How does a protein grip a surface that is part greasy and part charged? This site has exposed hydrophobic side chains and backbone groups on its strands, with acids and bases close by. A binder has to cover the first while finding partners for the rest.

Our target is a bacterial ACT domain-containing protein: MVAKQLSIFLENKSGRLTEVTEVLAKEGVNLSALCIAENADFGILRGIVSEPDKAYKALKDNHFAVNVTDVVGISCPNIPGSLSKVLRFLSDEGVFIEYMYSFANGNTANVIIRPNDMENCIRVLTEKKVDLLAASDLYKL

Our starting binder is a nanobody: EVQLVESGGGLVQTGDSLRLSCAASGSGISIFLMAWFRQAPGKQRELVARVSNDGSTKYADFAKVRFTISRDTAKQTVYLQMSSLRPEDTAVYYCAVFDDWGAYWGQGTQVTVSS

Predicted structure:
């Protein structure tokens, strides 16, 4: 299932991440998952939130540069080899992962994937019977 | 792959104006932000200004009064109008475009402001 991720530009300044979380809290929007890709010049916060459209509007109204990005979530057993098996399925079919991030939930791991080819990614995951998460489940984590 | 072509740099005198431009070309990326950064000798690269795909802008404090960023969405081109230039504005100016992955950088254009 394709889910909406927020991609938020962060200036290389202290407090910008805190401001994002405060904007979301004021609107009653929960962050289910996040990661930050940053370097010496800037950061990109990637986040799954409970109400993507509400969050997008609130962040734009607060002068953040923000985009909505399509991602797919999977669940796999939290055991050695389970993720590598899925990644092998994707690589064998020429699906490139631009980035991914994961978090454990007990005996499972939830993995957020941004592929270069979403349609092909979902096809391979479906054919190999990988546990694809519904977008609504991702928003409620 | 994104290709960025910067132009408009050069040697000018204190008080002069310059207009930098940067055209982005390439396939398959969704640019949500375009920006100018600068790097003076011996200093870290710093954000000058950015413009979002909806036209909203933000400036570094040193740039708020004297510089204007703008974007031509049809041409995927970003501009930096620099006014009242000072010697401390001497730097290599870099164009950057952003998708959710990160930044794609131009090669830089030199701006030198003499006394």
């Amino acid at each position: 299932m394709v889910a909406k991720q927020l991609s938020i530009f962060l200036e290389n300044k202290s407090g910008r991440l805190t401001e994002v979380t405060e904007v979301l809290a004021k609107e009653g929007v929960n962050l289910s998952a996040l990661c930050i890709a940053e370097n010496a010049d800037f950061g990109i916060l990637r986040g799954i939130v409970s109400e993507p459209d509400k969050a997008y509007k609130a962040l734009k109204d607060n002068h953040f540069a923000v985009n909505v990005t399509d991602v797919v979530g999977i669940s796999c057993p939290n055991i050695p080899g389970s993720l590598s098996k899925v990644l092998r399925f994707l690589s064998d079919e020429g699906v490139f992962i631009e980035y991914m991030y994961s978090f454990a939930n007990g005996n499972t791991a939830n993995v957020i994937i941004r592929p270069n080819d979403m349609e092909n990614c979902i096809r391979v995951l479906t054919e190999k019977k990988v546990d694809l998460l519904a977008a609504s489940d991702l928003y409620k984590l | 792959e994104v290709q960025l072509v910067e132009s408009g740099g050069g040697l000018v005198q204190t008080g002069d104006s310059l207009r930098l431009s940067c055209a982005a070309s390439g396939s398959g990326i969704s640019i949500f932000l375009m920006a100018w950064f600068r790097q003076a000798p011996g200093k870290q690269r710093e954000l000058v200004a950015r413009v979002s795909n909806d036209g909203s802008t933000k400036y570094a404090d040193f740039a708020k009064v004297r510089f204007t960023i703008s974007r031509d969405t049809a041409k995927q081109t970003v501009y930096l109008q620099m006014s009242s230039l000072r010697p401390e504005d001497t730097a290599v100016y870099y164009c950057a475009v952003f998708d959710d992955w990160g930044a794609y950088w131009g090669q830089g254009t030199q701006v030198t402001v003499s006394s």

Numbering is sequential along each chain, with no antibody scheme. All the structures and effects we discuss are model predictions, and none has been tested by experiment. Each candidate is compared with the parent sequence, the best so far, and its changes are kept only if computed binding goes up.

At the outset, the binder's Phe32, Leu33 and Phe98 gather around the target's Phe9. Its CDR2 loop faces the target's Glu11 and Lys60, CDR3 reaches the target's Arg46 and Tyr99, and framework residues meet the target's Asp41.

## Candidate 1

We begin with isoleucine in place of Phe32 in CDR1 and, in CDR3, glutamate in place of Asp99 and glutamine in place of Asp100. Computed binding goes down sharply, and no reliable complex emerges. In the parent, Phe32 covers the target's Phe9 and Ala65 through Asn67, Asp99 only grazes its Ile44, and Asp100 hydrogen-bonds to its Tyr99. Losing the ring may matter, but we cannot separate the three changes.

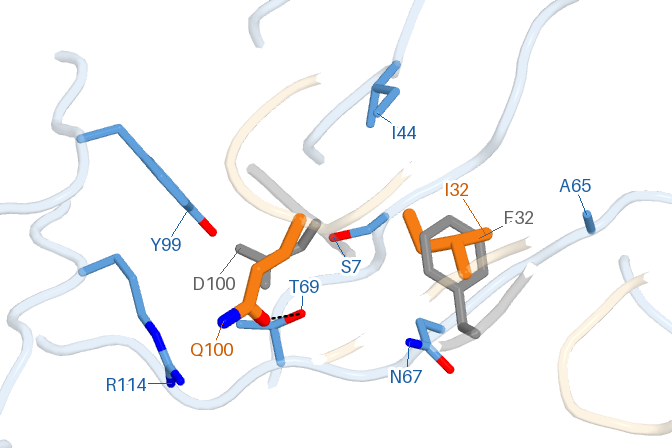
Glutamine in place of Asp100 and isoleucine in place of Phe32, with old side chains gray, new ones orange, and target residues including Ala65, Asn67 and Tyr99 blue. In every panel, a dashed line is a polar contact in that particular model; the text follows the consensus of the predictions, so the two can differ.

## Candidate 2

Next come serine in place of Phe32, valine in place of Leu33 and tyrosine in place of Asp100. Again computed binding goes far down, leaving the binder's placement uncertain. Both CDR1 side chains shrink, which could uncover the target's Phe9 and Ala65, though the bulky tyrosine may share the blame.

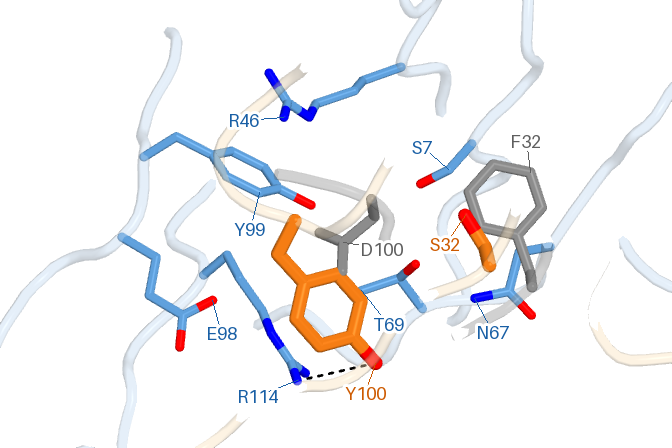
Tyrosine in place of Asp100 and serine in place of Phe32, with the target's Ser7, Asn67 and Tyr99.

## Candidate 3

With tyrosine in place of Leu33 alone, computed binding goes down steeply. Leucine rests against the target's Phe9 and Ala65, whereas tyrosine yields no trustworthy arrangement. Perhaps this spot has no room for a rigid ring with a polar tip.

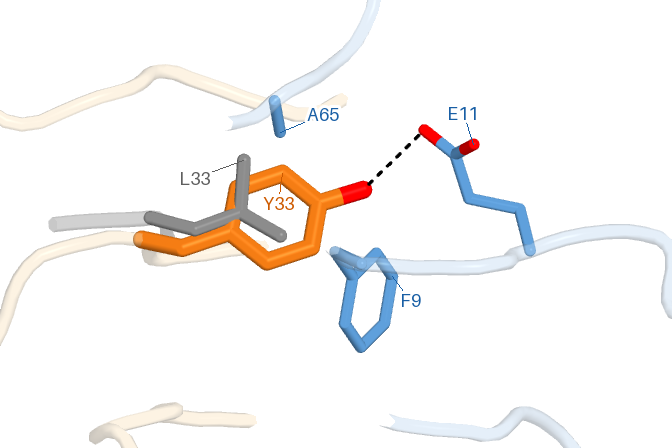
Tyrosine in place of Leu33, with the target's Phe9, Glu11 and Ala65.

## Candidate 4

Now we have phenylalanine in place of Leu33, glutamate in place of Lys58 in CDR2, and phenylalanine in place of Asp100. Computed binding goes down by a wide margin, without a dependable structure. Position 33 again carries a ring, and an acid replaces the lysine that paired with the target's Glu11. Either could hurt, as could losing Asp100's side-chain hydrogen bond.

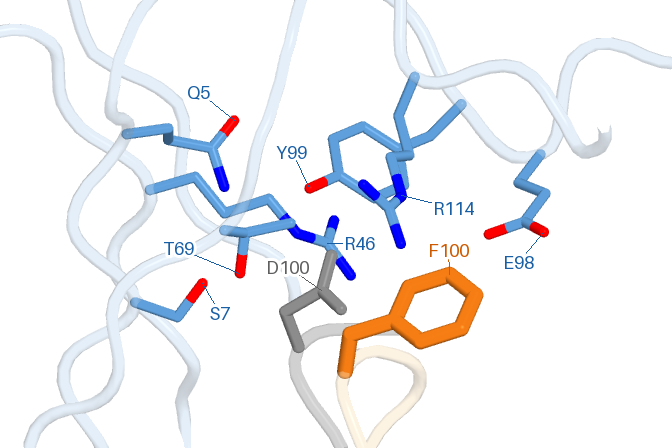
Phenylalanine in place of Asp100, with the target's Arg46, Thr69 and Tyr99.

## Candidate 5

Glycine in place of Asp100 makes computed binding go down. The backbone hydrogen bond to the target's Arg46 survives, but packing on its Thr69 and Tyr99 disappears, along with the hydrogen bond to Tyr99. The aspartate side chain apparently contributes, although glycine may also loosen the loop.

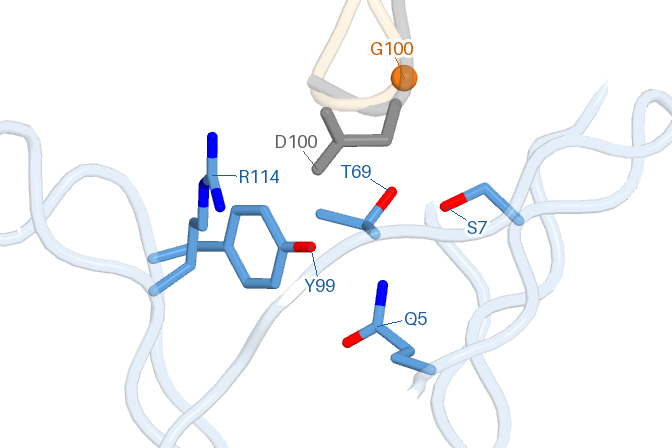
Glycine in place of Asp100, with the target's Thr69, Tyr99 and Arg114.

## Candidate 6

Take glycine in place of Asp100 again, with aspartate in place of both Trp101 and Gly102. Computed binding holds about level. Asp101 retains tryptophan's backbone bond to the target's Arg46, hydrogen-bonds to its Tyr99 and forms a salt bridge with its Arg114, while Asp102 lies near the target's like-charged Glu98. Together the new acids seem to offset the glycine, plausibly through Asp101.

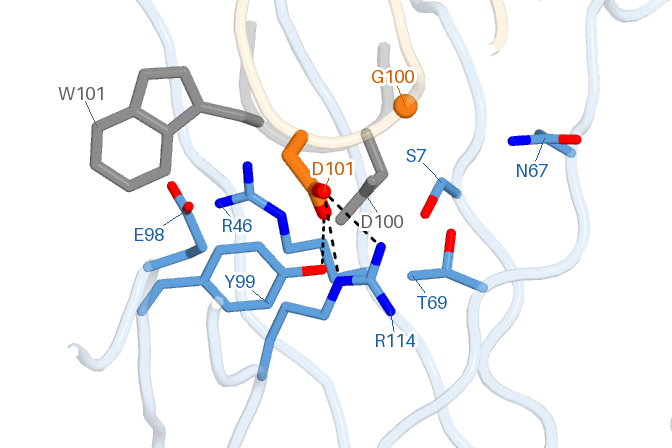
Glycine in place of Asp100 and aspartate in place of Trp101, with the target's Arg46, Tyr99 and Arg114.

## Candidate 7

In CDR2, alanine in place of Asp54 leaves computed binding essentially unchanged. The salt bridge to the target's Lys60 goes, but packing against that lysine remains. Exposed ion pairs compete with water, so this one may be worth little.

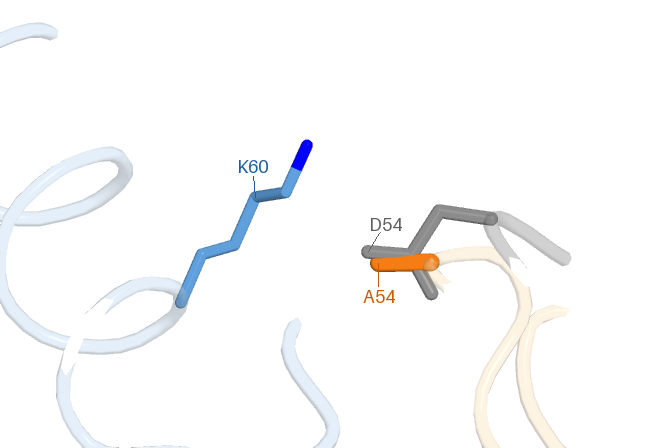
Alanine in place of Asp54, with the target's Lys60.

## Candidate 8

With arginine in place of Phe98 in CDR3, computed binding goes down a long way. Arginine still touches the target's Phe9 and Phe42 and adds Ile44, but brings a positive charge near its Arg46. The binder shifts, and its Trp101 loses the backbone bond to that arginine. This hydrophobic patch appears a poor home for a cation.

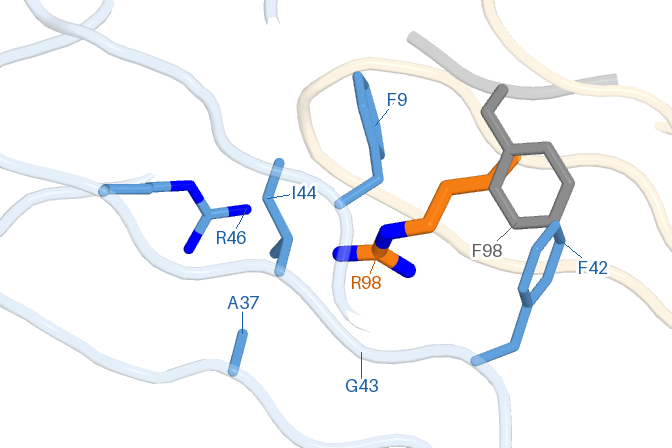
Arginine in place of Phe98, with the target's Phe9, Phe42, Ile44 and Arg46.

## Candidate 9

Here we have tyrosine in place of Asp54, and computed binding goes up. Tyrosine gives up the salt bridge, still packs on the target's Lys60, and hydrogen-bonds to the backbone of its Phe64 and Val66. Alanine brought no gain here, so the ring's reach and its hydroxyl are the likely benefit. This becomes the parent sequence.

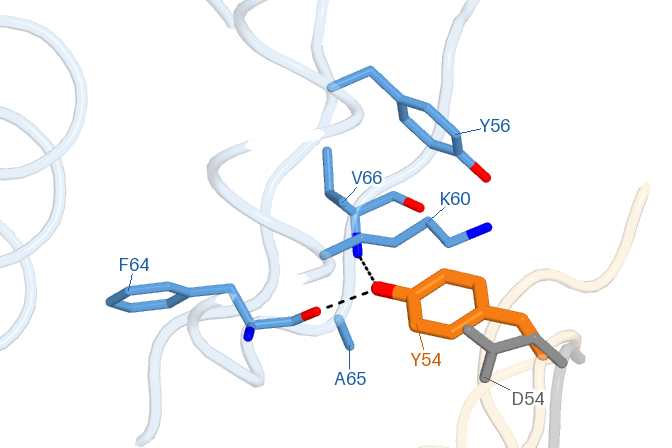
Tyrosine in place of Asp54, with the target's Lys60, Phe64 and Val66.

## Candidate 10

Tryptophan in place of Phe32 sends computed binding up. The larger ring keeps phenylalanine's partners and extends to the target's Ser7 and Ile44, and the binder's Phe98 now reaches Ile44 too. Fuller coverage of the strands seems to outweigh the hydrogen bonds that the binder's Asp100 loses to the target's Arg46 and Tyr99. The parent sequence now carries Trp32 and Tyr54.

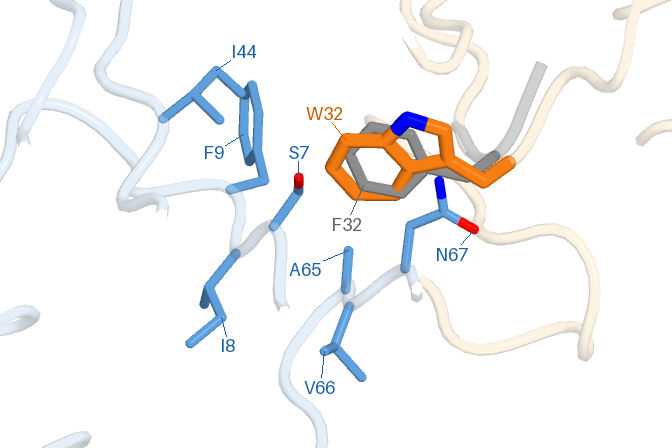
Tryptophan in place of Phe32, with the target's Ser7, Phe9, Ile44 and Asn67.

## Candidate 11

Computed binding barely moves with tyrosine in place of Ser56 in CDR2. Serine only brushes the target's His63, while tyrosine lies against both His63 and Lys60. The binder's Leu47 loses touch with the target's Glu11, which may cancel the gain.

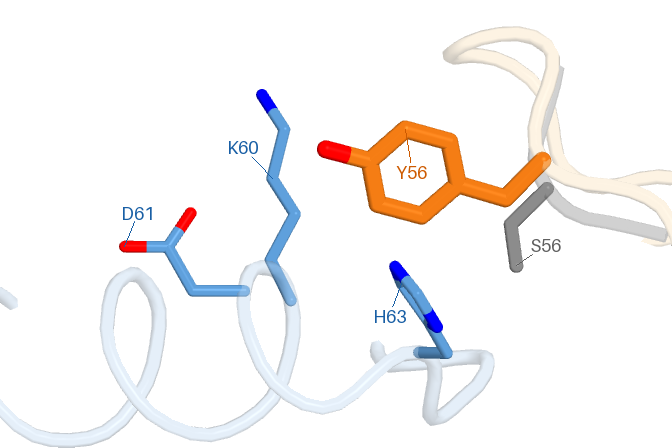
Tyrosine in place of Ser56, with the target's Lys60 and His63.

## Candidate 12

Arginine in place of Lys58 makes no real difference to computed binding. Where lysine packs on the target's Glu11, arginine forms a salt bridge, and it also bonds to the backbone of the target's Asn62 and His63. Repulsion from the target's Arg16 persists, but the contacts do not really explain the tie.

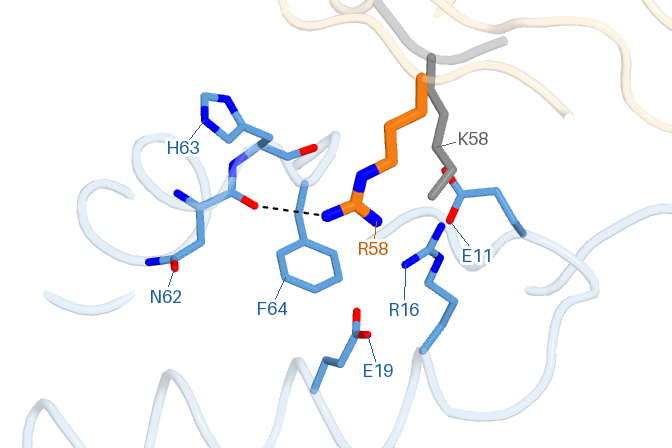
Arginine in place of Lys58, with the target's Glu11, Arg16, Asn62 and His63.

## Candidate 13

What about arginine in place of Tyr54? Computed binding goes down. Tyrosine's packing and its bonds to the target's backbone vanish, and a positive charge now faces the target's Lys60. Both probably contribute.

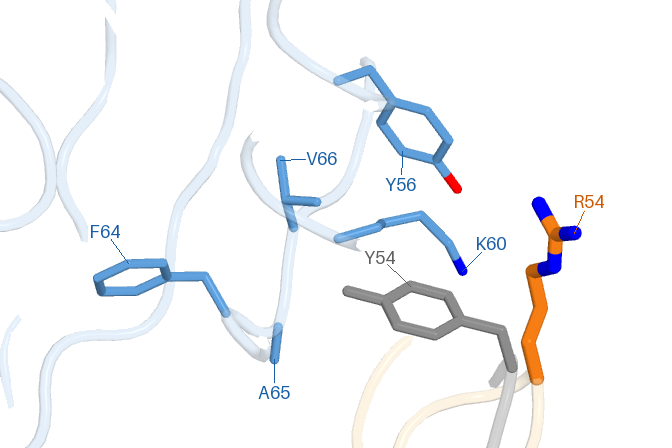
Arginine in place of Tyr54, with the target's Lys60, Phe64 and Val66.

## Candidate 14

This candidate has glutamine in place of both Leu33 and Tyr54, and threonine in place of Ser56. Down goes computed binding. Gln33 keeps the target's Phe9 but loses its Ala65, and Gln54 touches its Lys60 without the backbone bonds. Thr56 gains packing on the target's His63, apparently too little to compensate, though no change is isolated.

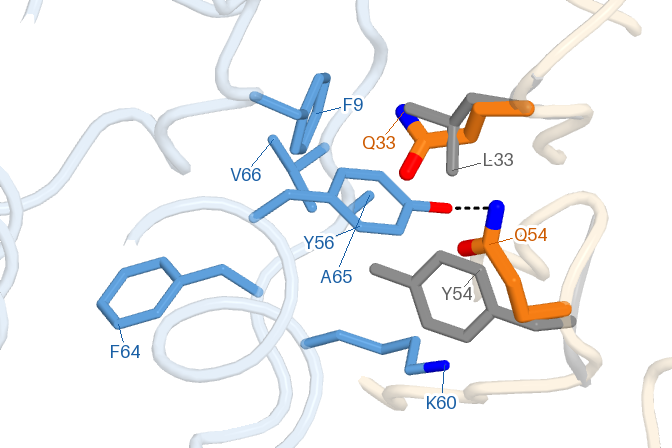
Glutamine in place of Tyr54 and of Leu33, with the target's Phe9, Lys60, Ala65 and Val66.

## Candidate 15

Given arginine in place of Ala103 in CDR3, computed binding goes down. Arginine keeps alanine's contact with the target's Phe42 and adds a hydrogen bond to its Asn39. However, the binder's Asp100 loses its hold on the target's Thr69 and Arg114, and the binder's Arg45 packs less on the target's Asp41. The long side chain may disturb its neighbors.

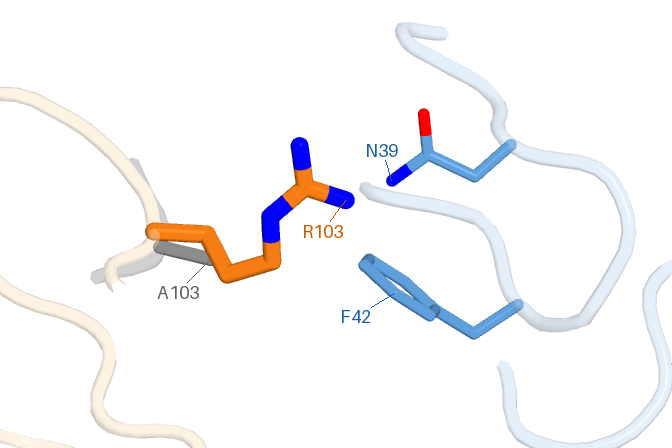
Arginine in place of Ala103, with the target's Asn39 and Phe42.

## Candidate 16

Tyrosine in place of Lys58 leaves computed binding roughly where it was. The ring lies against the target's Glu11, Lys13 and Arg16, trading away both attraction to the acid and repulsion from the arginine. A positive charge here seems optional.

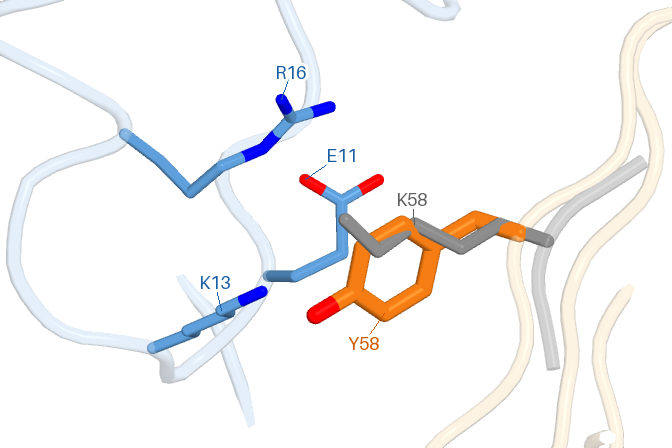
Tyrosine in place of Lys58, with the target's Glu11, Lys13 and Arg16.

## Candidate 17

With arginine in place of Trp101, computed binding stays about the same. Both pack on the target's Glu98, but arginine drops the backbone bond to the target's Arg46 and forms no salt bridge. The indole ring looks dispensable.

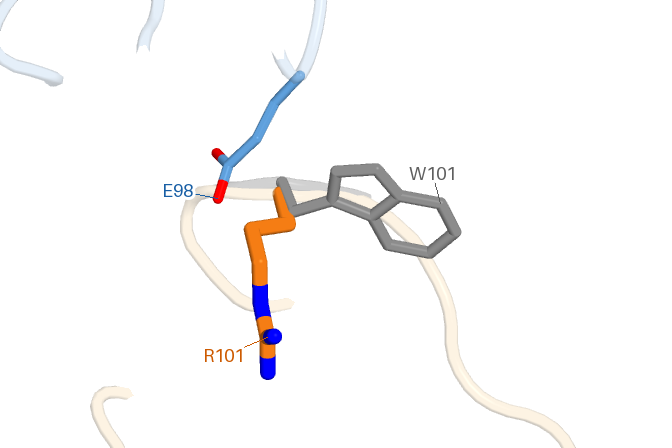
Arginine in place of Trp101, with the target's Glu98.

## Candidate 18

Now consider phenylalanine in place of Arg50 in CDR2, tyrosine in place of Ser56, and aspartate in place of Trp101. Computed binding goes up. Phe50 packs on the target's Phe9 and Glu11 and removes a positive charge near its Arg16. Arg50's links are taken over: the binder's Lys58 pairs with the target's Glu11, and Tyr56 bonds to the backbone of the target's His63. Asp101 forms a salt bridge with the target's Arg114, despite its nearby Glu98. Tyr56 alone was neutral, but we cannot apportion credit within this trio. All three are kept.

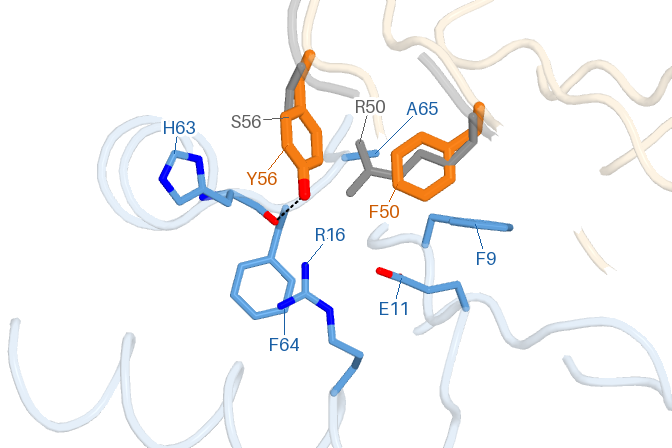
Phenylalanine in place of Arg50 and tyrosine in place of Ser56, with the target's Phe9, Glu11, Arg16 and His63.

## What this target wants

Candidate 18 is the best overall, with a confidently modeled interface and computed binding far above the start. It combines Trp32, Phe50, Tyr54, Tyr56 and Asp101.

Its sequence is: EVQLVESGGGLVQTGDSLRLSCAASGSGISIWLMAWFRQAPGKQRELVAFVSNYGYTKYADFAKVRFTISRDTAKQTVYLQMSSLRPEDTAVYYCAVFDDDGAYWGQGTQVTVSS

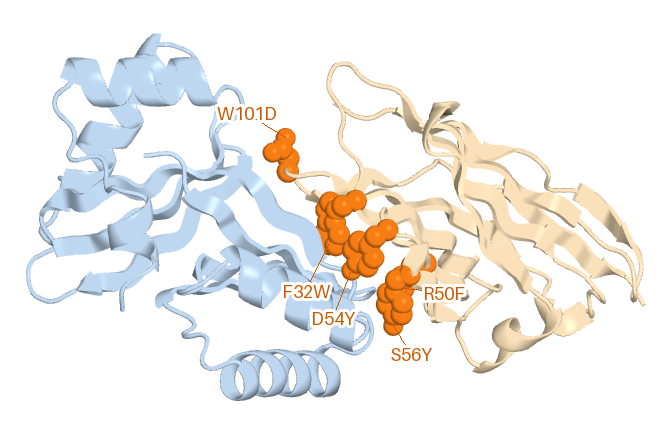
The whole final complex, with the target pale blue, the binder pale orange, and side chains that differ from the start as orange spheres.

The predictions favor a hydrophobic center over the target's Phe9, Phe42 and Ile44: a large aromatic at binder position 32, leucine at 33 and phenylalanine at 98, joined in the best design by Phe50. At 54 they favor tyrosine, which can lie along the target's Lys60 while bonding to the neighboring backbone.

Around that center, they favor acid in CDR3, where Asp100 and Asp101 both end up paired with the target's Arg114, and a small residue at 103. The binder's framework contacts with the target's Asp41 and Phe42 remain, though those residues were never varied. Positions 56, 58 and 101 tolerate quite different side chains.

They argue against tyrosine at 33, glycine at 100 on its own, and arginine at 54, 98 or 103. On this surface, an extra hydrogen bond or salt bridge does not by itself raise computed binding.